Binding a HEAT repeat protein from Bryocella elongata

How does a small protein hold on to a surface where charged and greasy groups lie side by side? Our site, on a HEAT repeat-containing protein from Bryocella elongata, mixes arginines and lysines with hydrophobic side chains and exposed loops, and water competes for every polar group. All the structures and outcomes here are model predictions; none comes from an experiment.

The target sequence is: MIAARRSGVRQRETIPCASAAGRLAKGPAAGLGAANAIARESLADGAKLNELVEALADARGLVRHRAANALKKMQREDPVVLEPFTKQILDAAAKEQDLRARWNLVEVLGHLPLKGRNRALALELLFEAMRDESAILRANAMQSLADQAILDPKLLPRMLPIVRAALEDPGAAMRARARRLLRSLQRLPSQR

We start from this 64-residue minibinder: MTDEELIEKLSKLSPKERLAVANMTGIGKPNNEQLKKALVVFVKEKETDPDFDVFDYSPYDDLE

Structure prediction before any mutation:
């Protein structure tokens, strides 16, 4: 019987998606779908935040992309909200292949208060992204390394030559970002 | 939507908004049909989502 699959098609018009992944999968493939709504809800509900972080491991790139975007926006609103999930986020970032998901995860890494092994891994991921073909990903990685240098000035001597070299990067995004970052980073050594 | 309508609608967007529409496709060189679908979604999100942020699709303000 072909109709033995799960479903009454007509019953699906209003079925709430219980999981973050299910909600993030809905709608046209372009755009962010429910990502903004889920980000707002998850700021107020730790169980929803857990589901959103778990969606970073979803098999569907669209879901991972939208989840990473939602997490990025949550972090912008509450800079410490993602701290308990640092290892999960690093693991997701290390294996993520979708460029749009990587844009968002790379930004998130720049604002995590990283220590010990997590710091070493995050820096490795960011320096690897600095070598990517995508000028967008390179610029985001450079920005995130700079954000970490604000938190850990020991990175500054390593970052300044890299940012100066980016002034000559073939990508316009990299050159523009490098000019902005040089102004910011050159002020850091006086503030340990 | 026709290809001419696509071009007209894209011409009314800012450069950053046009880049955002292209990036919404997830495709390096989107064709016109892919751009049409993305444009419909872009306009709908911009008009209906109170948290709409063009930087979600065009992360470099330095380019615009």
């Amino acid at each position: 019987m072909i109709a033995a699959r799960r479903s009454g098609v007509r019953q699906r018009e209003t079925i709430p998606c219980a999981s973050a992944a299910g909600r993030l999968a809905k709608g046209p493939a372009a755009g962010l779908g429910a990502a903004n709504a889920i980000a707002r809800e998850s700021l107020a509900d730790g169980a929803k935040l857990n589901e959103l972080v778990e969606a970073l491991a979803d098999a569907r790139g669209l879901v991972r992309h939208r989840a990473a975007n939602a997490l990025k926006k949550m972090q912008r609103e509450d800079p410490v909200v993602l701290e308990p999930f640092t290892k999960q986020i690093l693991d997701a970032a290390a294996k993520e292949q979708d460029l749009r998901a990587r844009w968002n995860l790379v930004e998130v890494l720049g604002h995590l208060p990283l220590k010990g092994r997590n710091r070493a891994l995050a820096l490795e991921l960011l320096f690897e992204a600095m070598r990517d073909e995508s000028a967008i990903l390179r610029a985001n990685a450079m920005q995130s390394l700079a954000d970490q240098a604000i938190l850990d000035p020991k990175l500054l001597p390593r970052m300044l030559p890299i940012v100066r070299a980016a002034l000559e990067d073939p990508g316009a995004a990299m050159r523009a970002r490098a000019r902005r970052l040089l102004r910011s980073l050159q002020r850091l050594p006086s503030q340990r | 939507m026709t290809d001419e309508e696509l071009i007209e609608k894209l011409s009314k967007l800012s450069p950053k908004e046009r880049l955002a529409v292209a990036n919404m496709t997830g495709i390096g060189k989107p064709n016109n049909e892919q751009l049409k679908k993305a444009l419909v979604v872009f306009v709908k999100e911009k008009e209906t989502d109170p948290d709409f942020d063009v930087f979600d699709y065009s992360p470099y303000d330095d380019l615009e």

Each design makes changes to the best binder so far, which we call the incumbent. Changed residues always belong to the binder.

We begin with V41I and D49E. V41, in the binder's third helix, rests against target P28 and A30, while the loop residue D49 hydrogen bonds to target N36. The calculation disfavors this design. It yields no reliable binding geometry, so we have no new contacts to inspect. Each change adds just one carbon, suggesting that at least one position is sensitive to size.

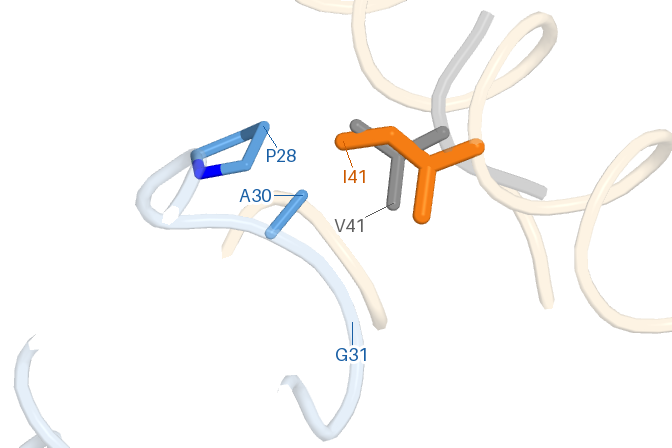
V41I beside target P28, A30 and G31, with the old side chain gray, the new one orange and target residues blue. Only one of the repeated predictions is pictured each time, with dashes for its possible hydrogen bonds; the text follows the consensus of the predictions, so the two can differ.

Next come T25Q and D62V. T25, in the second helix, grazes target R100; the loop residue D62 lies against target A176 and forms salt bridges with R177 and R180. This pair is strongly disfavored, and the binder cannot be placed with confidence. Removing a carboxylate beside arginines is a plausible cost, though the longer glutamine may contribute.

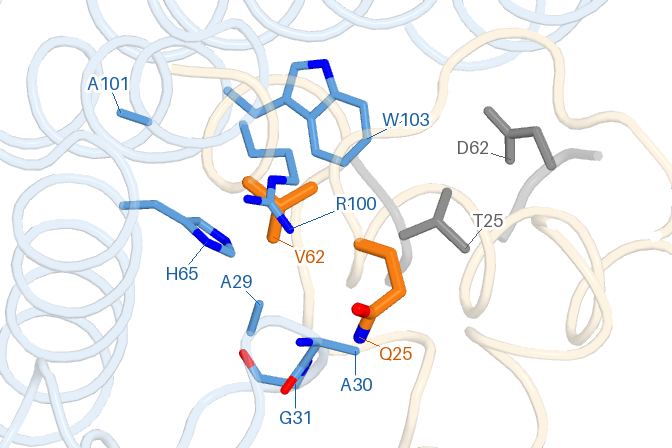
D62V and T25Q laid onto the earlier pose, with target residues including H65, R100 and W103.

Now consider A38I with D51E. A38, in the third helix, only brushes target A30. D51, in a loop, pairs with target R40 and touches N36, to which its backbone hydrogen bonds. The calculation strongly disfavors the result and leaves the pose uncertain. Since the charge is preserved, the trouble may be glutamate's extra reach or isoleucine's bulk.

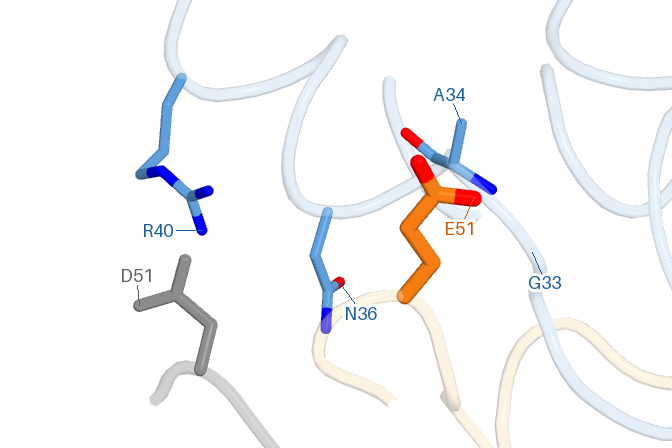
D51E overlaid on the earlier pose, near target N36 and R40.

M24T and D53Y alter a second-helix residue whose backbone hydrogen bonds to target R100, and a loop residue that skims target R76. The design is heavily disfavored, with no dependable complex. Threonine branches close to the backbone and may unsettle the helix, while tyrosine removes a negative charge near an arginine. We cannot separate these effects.

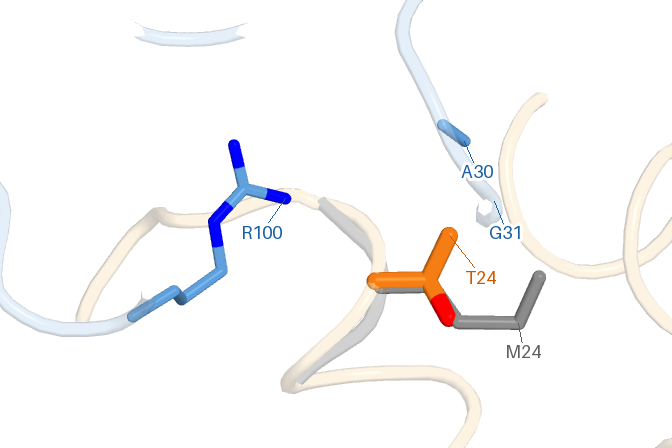
M24T placed on the earlier pose, with target A30, G31 and R100.

With D51F and D53L, we revisit the aspartate that meets target N36 and R40 and the one at the edge of R76. The calculation disfavors this by a wide margin, and no convincing pose emerges. Hydrophobic side chains probably make poor partners for these polar groups, and phenylalanine cannot replace a salt bridge.

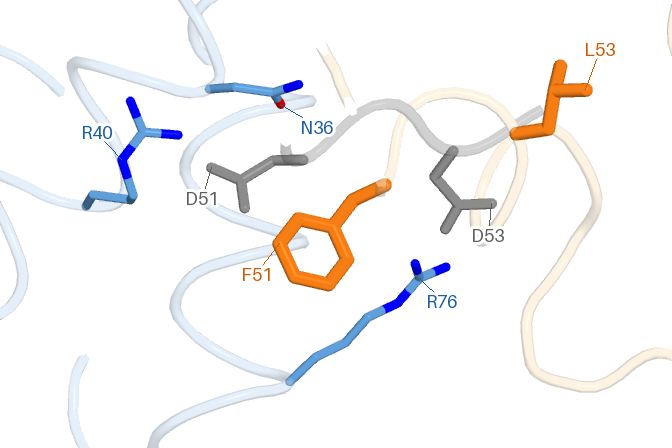
D51F and D53L superimposed on the earlier pose, beside target N36, R40 and R76.

Still working from the starting binder, we make the loop changes G28L and Y60F. G28 has no consistent target contact. Y60 sits against target I136, A139 and A173 and hydrogen bonds to the backbone of I136. This design is favored by the calculation and becomes the incumbent.

L28 now leans on target E133 and S134, and F60 keeps the hydrophobic contacts without the hydrogen bond. Elsewhere, binder M24 reaches target A30, while binder D51 loses its backbone bond to N36 and binder Y57 its contact with G31. Leucine's added surface may help, as may a plain ring in a nonpolar patch, but the credit belongs to the pair.

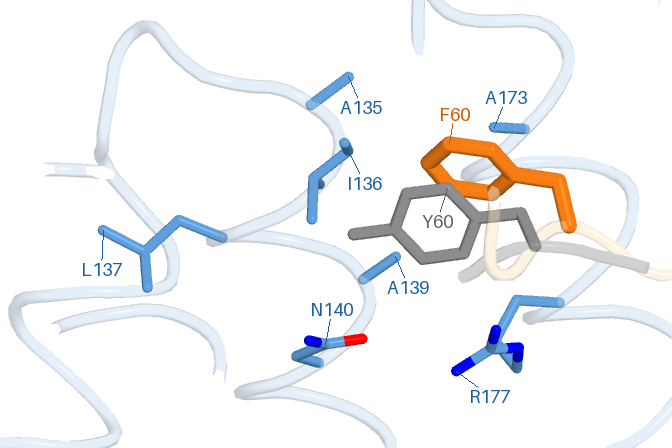
Y60F among target residues including I136, A139, A173 and R177.

I27E and N31T change loop residues that have no lasting contact with the target. The calculation is essentially indifferent, so the incumbent stays. Neither new side chain engages the target, which fits the outcome, although binder E45 loses its packing against target G31.

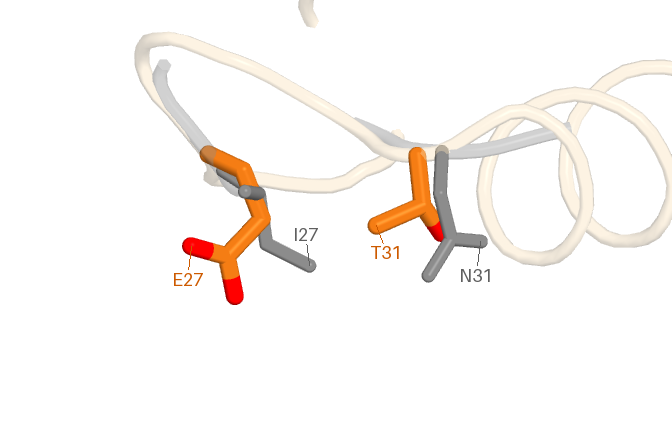
I27E and N31T, with no target residue near enough to draw.

What about E45A with Y57M? E45, in the third helix, touches target G31 and hydrogen bonds to the backbone of L32, while the loop residue Y57 lies against that same leucine. Together the changes are strongly disfavored, leaving no trustworthy pose. Both disturb the hold on one target loop, which may need the glutamate, the aromatic ring or both.

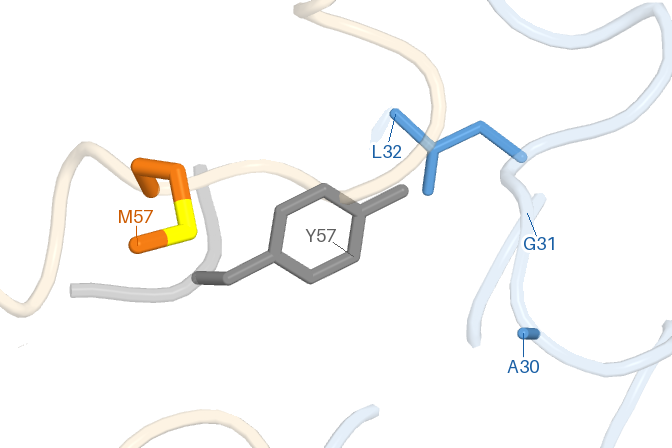
Y57M next to target A30, G31 and L32.

We turn to D56Y and D62N. The loop residue D56 contacts target L32 and forms salt bridges with K72 and K73; in this incumbent, D62 only grazes target A176. The calculation strongly disfavors the design and cannot settle on a complex. Losing negative charge against a basic surface is a likely reason, and tyrosine may also crowd the lysines.

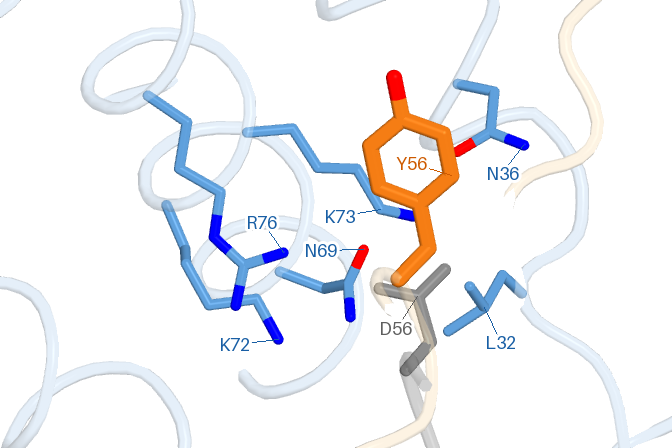
D56Y with target residues including L32, N69, K72 and K73.

P59T and D61M lie in the binder's tail. P59 touches target I136 and hydrogen bonds through its backbone to R177, and D61 pairs with target R180. This combination is disfavored. T59 merely skims I136 and A139, M61 hardly reaches R180, and binder D56 loses its salt bridge to target K72. Proline's rigidity and aspartate's charge may both help seat the tail.

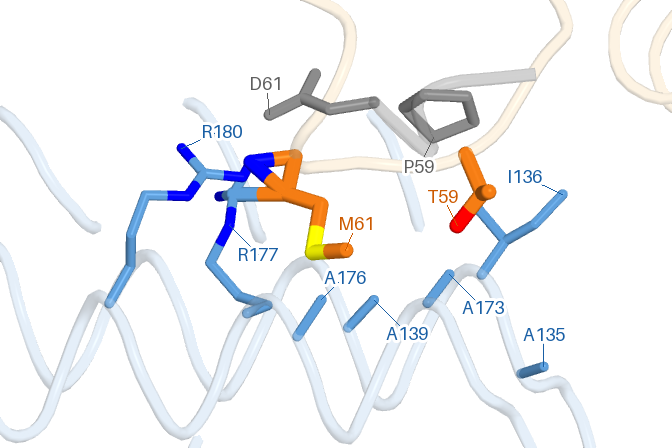
P59T and D61M facing target residues including I136, A139, R177 and R180.

Take L19F with F55N. L19, in the second helix, has no persistent target contact, and the loop residue F55 brushes target R76. The calculation favors these changes, and we carry both forward. F19 reaches target I136, N55 makes no steady contact, and binder E45 lets go of target G31 and L32. The larger ring plausibly covers more hydrophobic surface, though replacing a little-used phenylalanine could also help.

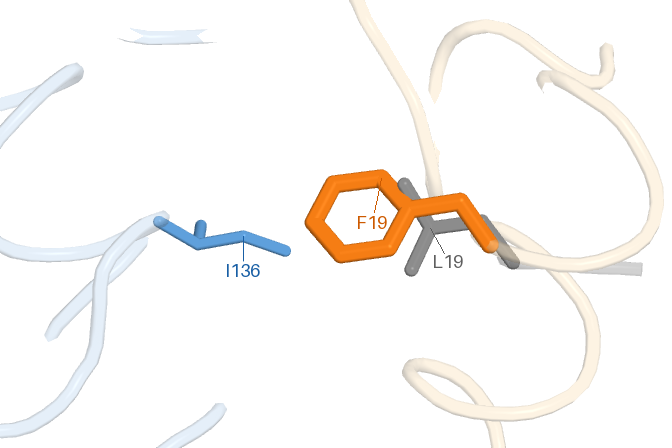
L19F alongside target I136.

N32P and E64D change the start of the third helix and the binder's terminal residue, neither of which holds the target steadily. The design is favored and takes over as incumbent. D64 forms salt bridges with target R175 and R179, while P32 stays out of the interface. Binder Y57 gains a hydrogen bond to the backbone of target A30, and binder F19 leaves I136. The shorter acid may position its charge better, and proline may steady the start of the helix.

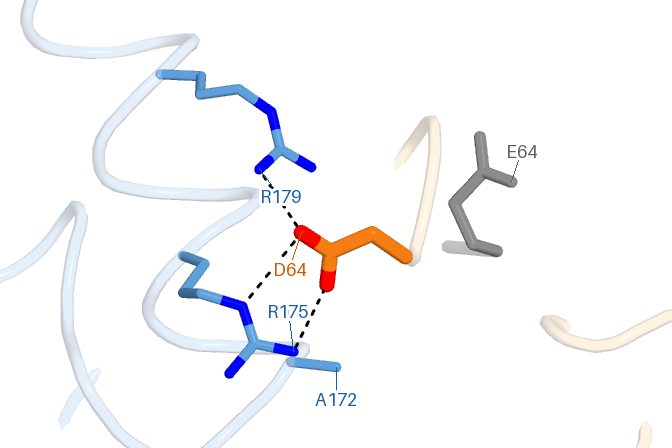
E64D near target A172, R175 and R179.

Now we try Y57F and L63V. Y57 has that hydrogen bond to target A30 and rests on L32; L63, in the tail, contacts target A172. The calculation disfavors this sharply, offering no reliable pose. The missing hydroxyl could matter, although earlier incumbents managed without the A30 bond, and the shorter valine could loosen the tail.

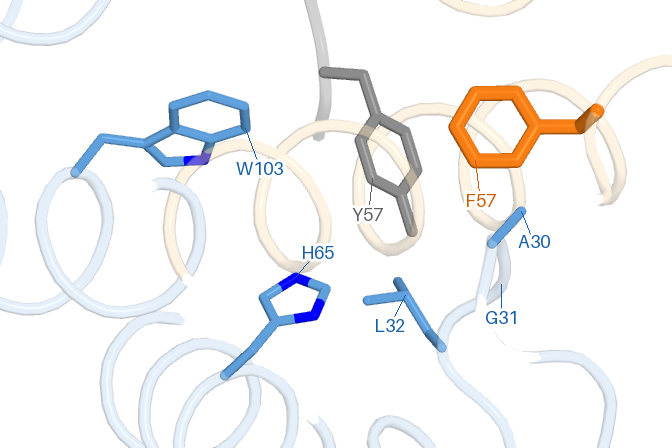
Y57F laid onto the earlier pose, with target residues including A30, G31 and L32.

D61L and D64S replace the tail acids that pair with target R180 and with R175 and R179, respectively. The result is strongly disfavored. Neither new residue keeps a steady contact, and binder D62 loses its backbone bond to target R179. Binder F19 and Y57 also lose contacts, while N23 and E45 gain some. The acids appear to anchor the tail among the arginines.

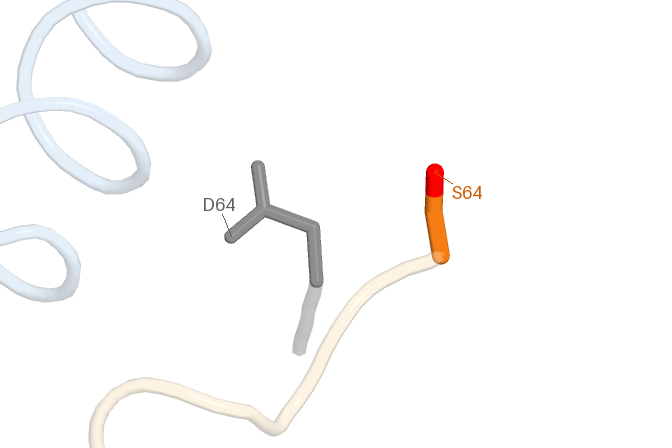
D64S with the old binder laid onto the new pose and no target residue close enough to draw.

In V41A and D64G, we change the valine resting on target P28 and A30 and the aspartate paired with target R175 and R179. By a large margin, the calculation disfavors the design. A41 retains only A30, and G64 has no stable partner. Binder Y57 and D62 lose their hydrogen bonds to A30 and R179, though binder F19, N23 and E45 gain contacts. Both designs that remove D64 fare badly, which points toward its charge, but neither isolates it.

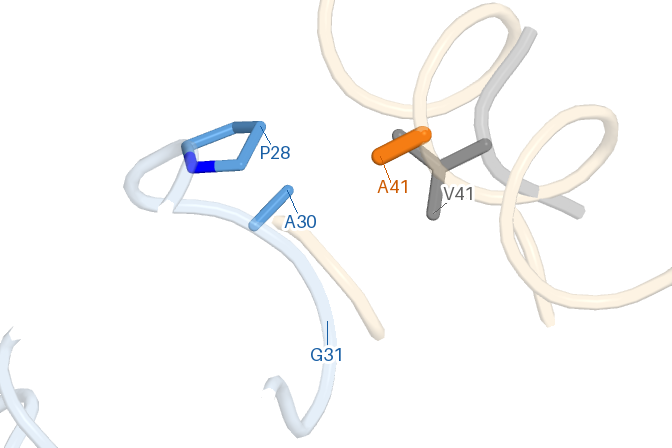
V41A beside target P28, A30 and G31.

The best design overall therefore carries L19F, G28L, N32P, F55N, Y60F and E64D. The calculation strongly favors it over the start and is confident of its interface.

Its sequence is: MTDEELIEKLSKLSPKERFAVANMTGILKPNPEQLKKALVVFVKEKETDPDFDVNDYSPFDDLD

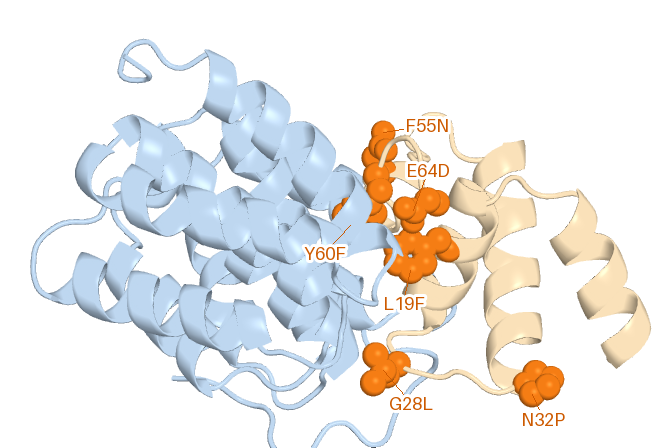
The whole final complex, with the target pale blue, the binder pale orange and side chains that differ from the start as orange spheres.

So what does this target want? The predictions favor aspartates facing its basic residues: binder D51 at target R40, D56 at K73, D61 at R180, and D64 at R175 and R179. They also favor hydrophobic packing, with binder F60 on target I136, A139 and A173, F19 on A173, L28 against E133 and S134, and L63 on A172. At the target loop from P28 to L32, the preferred binder offers a valine at 41 and a tyrosine at 57. Binder N23 rests on target W103, and the backbones of binder M24, P59 and D62 hydrogen bond to target arginines.

Because the changes come in pairs, advice on any single position is an inference. With that caution, the predictions argue against neutralizing the interface aspartates, resizing V41, or replacing Y57 or P59. They favor keeping short acids beside the target's positive charges while extending nonpolar contact nearby.